Scientist: The target is the DsrF protein from Glaciecola. The site combines a helix bearing acidic and small nonpolar residues with nearby strands and loops.

Target sequence: MTTLLIISTSPPYYNSAAQDALEAALAASNVGVEVTFVFAQQGLYQLLDKQDGTYLQKKSMAKQINVMPLYDIDAIYYLEDDMASLNLSSDTIIDTASAISSIEFSRLCESSAAVIRF

Starting minibinder, 66 residues: SELKDRFYRIGAIIAEVIAQLAKAEGEKLTLKKVTAHESDEIVRVVLIFEGPDGTEVYTLYFPKDQ

Colleague: All the structures and binding effects here are computed, not measured. Each variant is compared with the parent, the best design so far.

Scientist: Binder R6, in helix 1, forms a salt bridge with target D20, and binder P63, in strand 3, grazes target E23. Is R6Q with P63R beneficial, detrimental or neutral?

Colleague: Detrimental, by prediction, and no reliable binding pose emerges. Neutral glutamine cannot form the salt bridge, a plausible cause, though P63R may contribute.

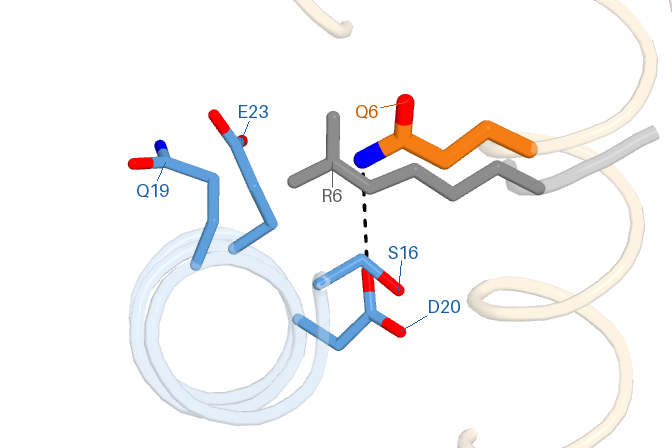
R6Q near target S16, Q19, D20 and E23, with the old side chain gray, the new one orange and target residues blue. The close-ups each come from a single predicted structure, whose polar contacts are dashed; the text goes by what most predictions agree on, which may be fewer bonds.

Scientist: How would you classify R6A with I10Y? Besides the bridging arginine, this changes helix 1's I10, which rests against target D20 and A24.

Colleague: Strongly detrimental to predicted affinity, with the binder's placement uncertain. Alanine removes the charge, and tyrosine may crowd the target helix.

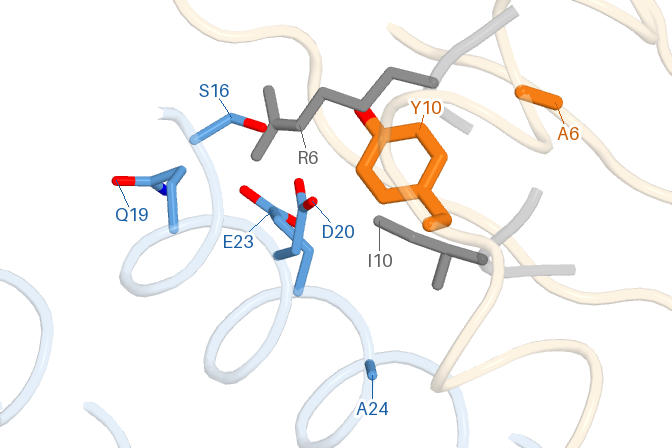
R6A and I10Y overlaid on the parent's pose, near target S16, D20, E23 and A24.

Scientist: Does R6S with I14V hurt binding? The arginine changes again, along with helix 1's I14, which touches target A27.

Colleague: Yes, predicted binding suffers badly, and the contacts are unresolved. Serine cannot pair charges with target D20, and valine offers less nonpolar surface. Either could matter.

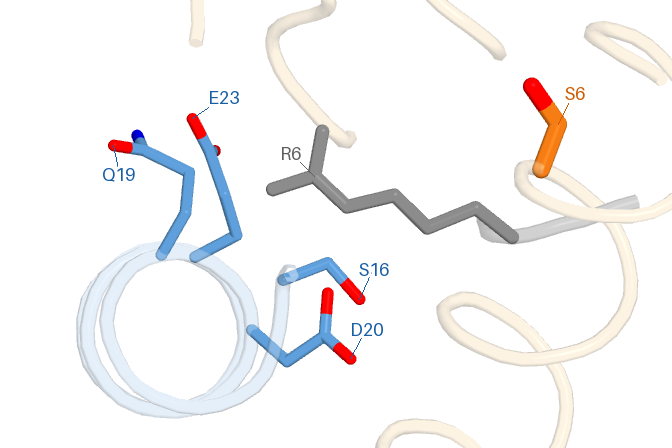
R6S overlaid on the parent's pose, near target S16, Q19, D20 and E23.

Scientist: In helix 1, F7 lies against target E23, and I14 against target A27. Which label fits F7K with I14W?

Colleague: Strongly detrimental in the prediction, which gives no dependable pose. Lysine might complement target E23, but tryptophan may be too bulky against the target helix.

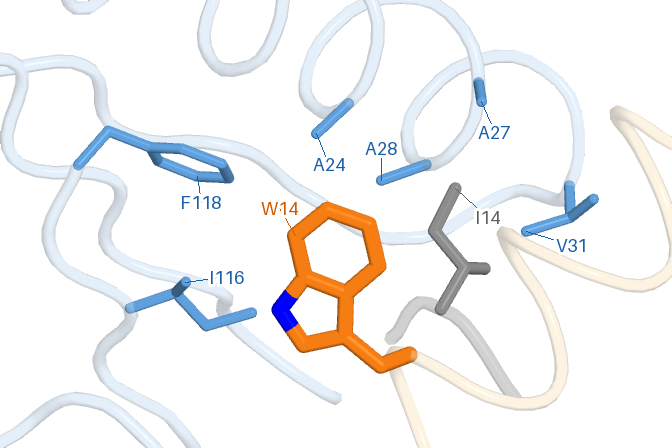
I14W among target A24, A27, A28, V31, I116 and F118.

Scientist: Classify I14R with F62Q. Binder I14 and strand 3's F62 both touch target A27, and the ring also meets target E23.

Colleague: Strongly detrimental to computed affinity. The binder has no convincing placement, perhaps because polar side chains now face a nonpolar patch.

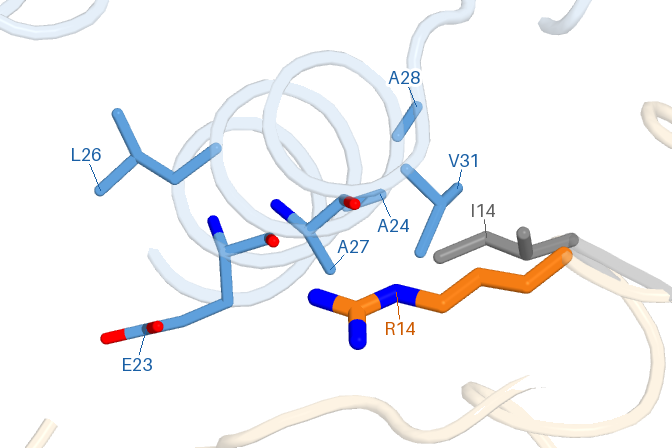
I14R overlaid on the parent's pose, near target E23, A24, A27, A28 and V31.

Scientist: Helix 1's I13 contacts target I116 and F118, while strand 3's Y58 contacts target V31. Does I13Q with Y58F hurt?

Colleague: No, it greatly helps predicted binding and becomes the parent. Binder Q13 keeps target I116, and binder F58 keeps target V31. Binder I14 and L60 gain target A24 and A27, respectively, while binder F7 leaves target E23 and binder D65 loses a backbone hydrogen bond to target K59. Dropping the hydroxyl may suit the nonpolar valine, but neither substitution is isolated.

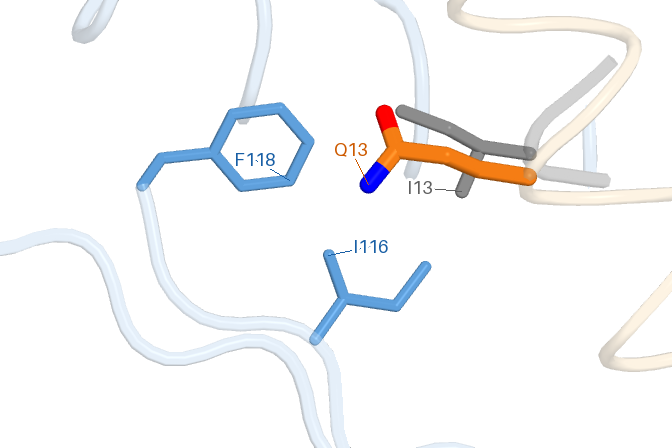
I13Q beside target I116 and F118.

Scientist: Choose a label for L21M. This helix 1 leucine nestles among target T2, T3, V33 and A113.

Colleague: Strongly detrimental, as modelled. Methionine retains only target T2 and V33 from that set. Binder R6 also loses packing against target S16 and D20, and binder I14 against target A24. Branched leucine probably fills this corner better and helps seat the whole helix.

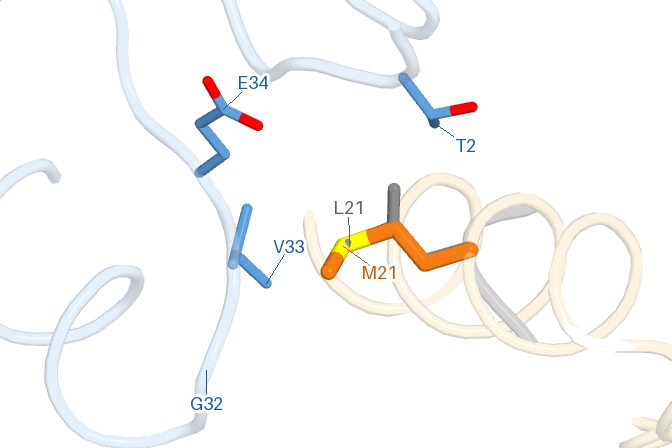
L21M near target T2, G32, V33 and E34, with the parent overlaid on the variant's pose.

Scientist: Binder A24, in helix 1, just brushes target A113, and binder P63 now rests on target E23. Is A24L with P63K enhancing, neutral or detrimental?

Colleague: Strongly detrimental to predicted affinity, with no trustworthy pose. Leucine may lack room, or replacing proline may alter the strand's end.

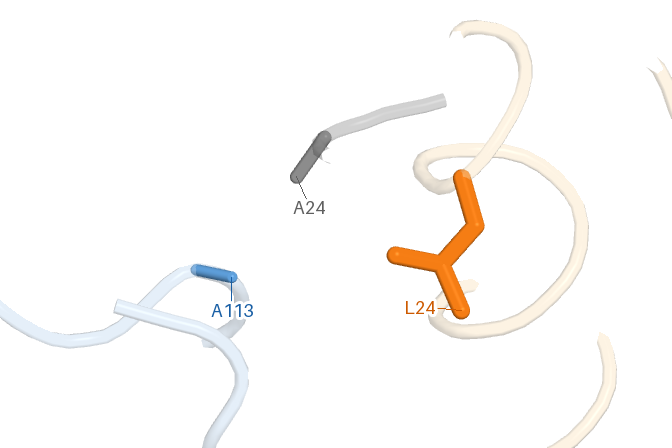
A24L overlaid on the parent's pose, beside target A113.

Scientist: Does R6N alone hurt? Binder R6 lies along target S16 and D20, forming its salt bridge with the latter.

Colleague: Yes, it severely hurts predicted binding and leaves the pose uncertain. This isolates position 6, suggesting that arginine's reach and positive charge matter at the acidic patch.

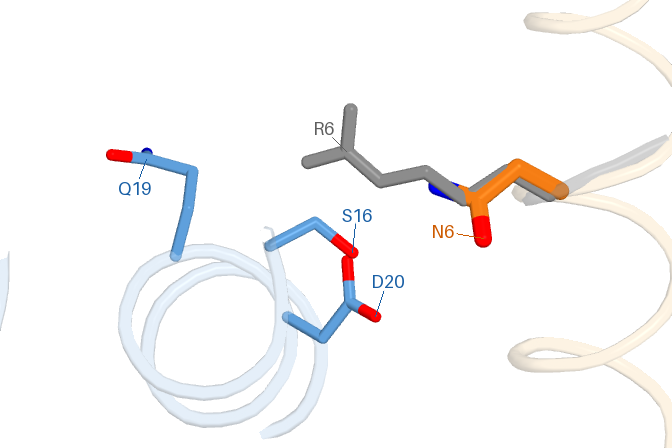
R6N overlaid on the parent's pose, near target S16, Q19 and D20.

Scientist: What label goes on F62S, which removes the ring covering target E23 and A27?

Colleague: Strongly detrimental, by computation. Serine only skims target E23. Binder R6 gains a salt bridge to that glutamate but loses packing against target D20, and binder F7 reaches target A27. These adjustments apparently cannot replace the ring's broad surface.

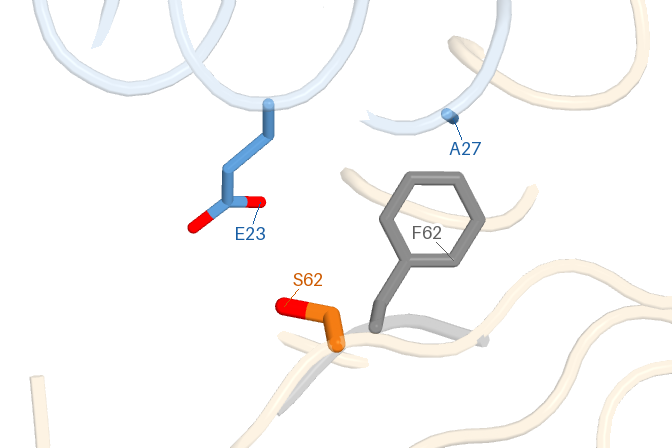
F62S beside target E23 and A27.

Scientist: Classify I14V alone. In the parent, this isoleucine sits against target A24.

Colleague: Strongly detrimental to expected affinity. Valine contacts target A28 instead, and binder F7 regains target E23. The target's alanines protrude little, so isoleucine's extra carbon may be needed for a snug fit.

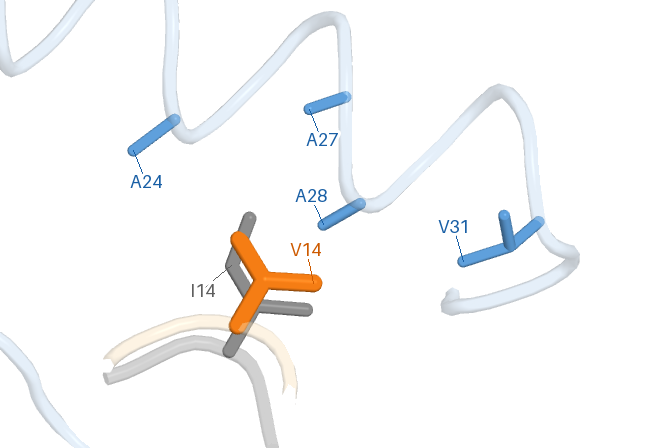
I14V among target A24, A27, A28 and V31.

Scientist: Helix 1's E25 touches target T2, and binder F62 covers target E23 and A27. Does E25H with F62N hurt?

Colleague: Yes, predicted binding falls sharply, without a credible pose. Losing the ring could explain it, as with F62S, though histidine may add to the cost.

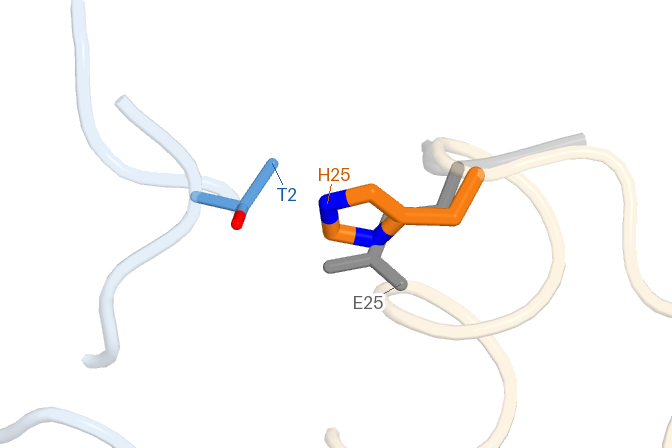
E25H beside target T2.

Scientist: Helix 1's Q20 leans on target A114. Is Q20M beneficial, detrimental or neutral?

Colleague: Strongly detrimental in the prediction. Methionine keeps that contact, binder F7 gains target E23, and binder R6 loses packing against target D20. These shifts don't clearly explain so large a drop.

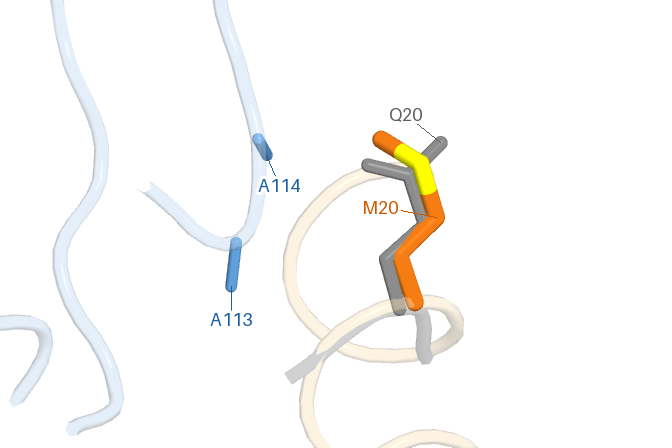
Q20M beside target A113 and A114.

Scientist: How would you classify F49H? This strand 2 phenylalanine has no consistent contact with the target.

Colleague: Enhancing for predicted affinity, so this variant becomes the parent. Histidine makes no lasting target contact either, so the contacts leave the gain unexplained.

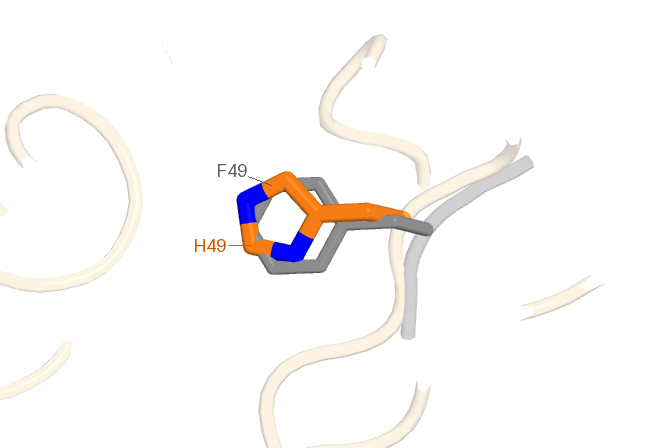
F49H, with no target residue close enough to show.

Scientist: Does D40E hurt? Binder D40 sits in a loop and makes no regular target contact.

Colleague: Yes, it hurts modelled binding considerably, and the pose becomes unreliable. The side chain keeps its charge and adds just one carbon, and the contacts offer no explanation.

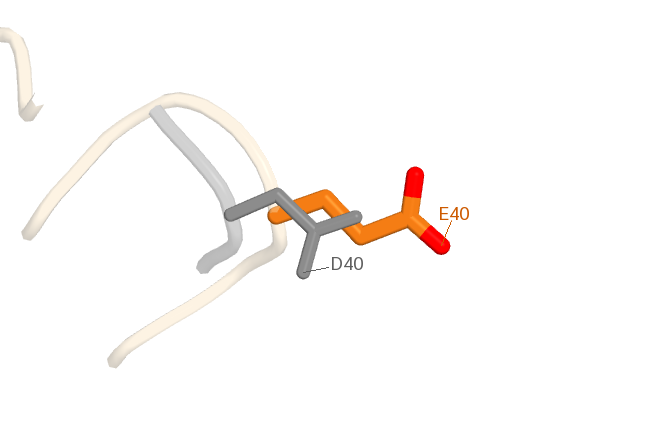
D40E, with no target residue near enough to draw.

Scientist: Binder Q20 touches target A114, and strand 3's L60 spans target A27 and V31. Pick a label for Q20R with L60K.

Colleague: Strongly detrimental, as predicted, with no settled placement. Burying lysine's charge against nonpolar residues is probably costly, though arginine may share responsibility.

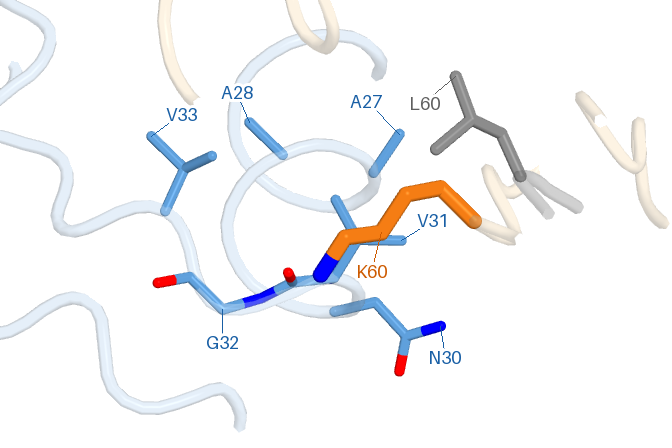
L60K overlaid on the parent's pose, near target A27, A28, N30, V31 and V33.

Scientist: Classify S39T with F58Y. Strand 1's S39 has no persistent target contact, while binder F58 meets target V31.

Colleague: Strongly detrimental to computed affinity. Threonine likewise lacks a stable contact, and tyrosine still meets target V31. Binder R6, Q20 and E25 lose packing against target S16, A114 and T2, respectively. Both variants changing position 58 are consistent with a preference for phenylalanine, but each includes another substitution.

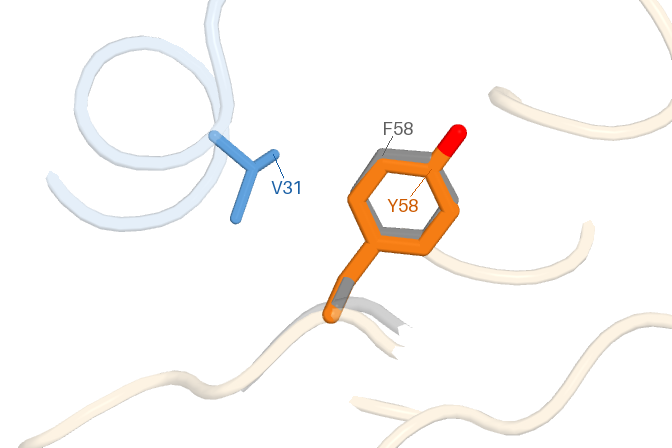
F58Y beside target V31.

Scientist: Helix 1's V17 contacts target L4, A114 and I116, and binder P63 contacts target E23. Does V17A with P63Y hurt?

Colleague: No, it helps predicted binding, and both substitutions are kept. Alanine retains only target L4, tyrosine has no consistent target contact, and binder L21 gains target T3 and A114. The smaller alanine may let that leucine settle closer, although P63Y could also be responsible.

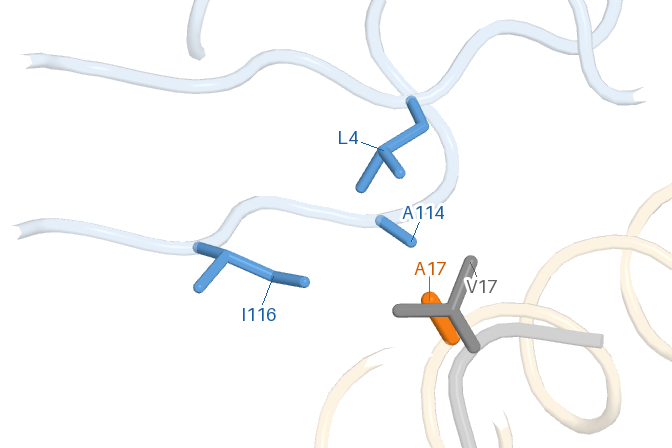
V17A near target L4, A114 and I116.

Scientist: Which design is best overall?

Colleague: The one carrying I13Q, V17A, F49H, Y58F and P63Y. It is predicted to bind far better than the start, with a confidently modelled interface.

Final sequence: SELKDRFYRIGAQIAEAIAQLAKAEGEKLTLKKVTAHESDEIVRVVLIHEGPDGTEVFTLYFYKDQ

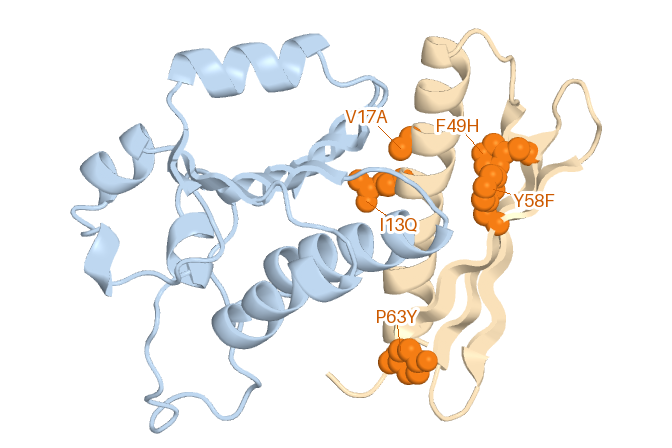
The final complex, with the target pale blue, the binder pale orange and side chains that differ from the start as orange spheres.

Scientist: What does this target want from a binder?

Colleague: The predictions favor a long, positive side chain, binder R6, against target D20, beside closely fitted nonpolar residues. Binder I10 and I14 cover the target helix around its A24, while binder F58, L60 and F62 cover target V31, A27 and E23. Branched binder L21 fills the corner by target T3, V33 and A113.

Along the target's strands, the best model uses small or polar residues, binder Q13, A17 and Q20. Binder E25 and Q66 add hydrogen bonds to target T2 and E23, respectively.

In the binder, the predictions argue against removing R6's charge, shrinking I14 or F62, and placing methionine at 20 or 21. Paired substitutions also caution, less firmly, against large rings at 10 or 14 and charges at 14 or 60. Away from the interface, the predictions favor binder H49 and D40, for reasons the contacts don't reveal.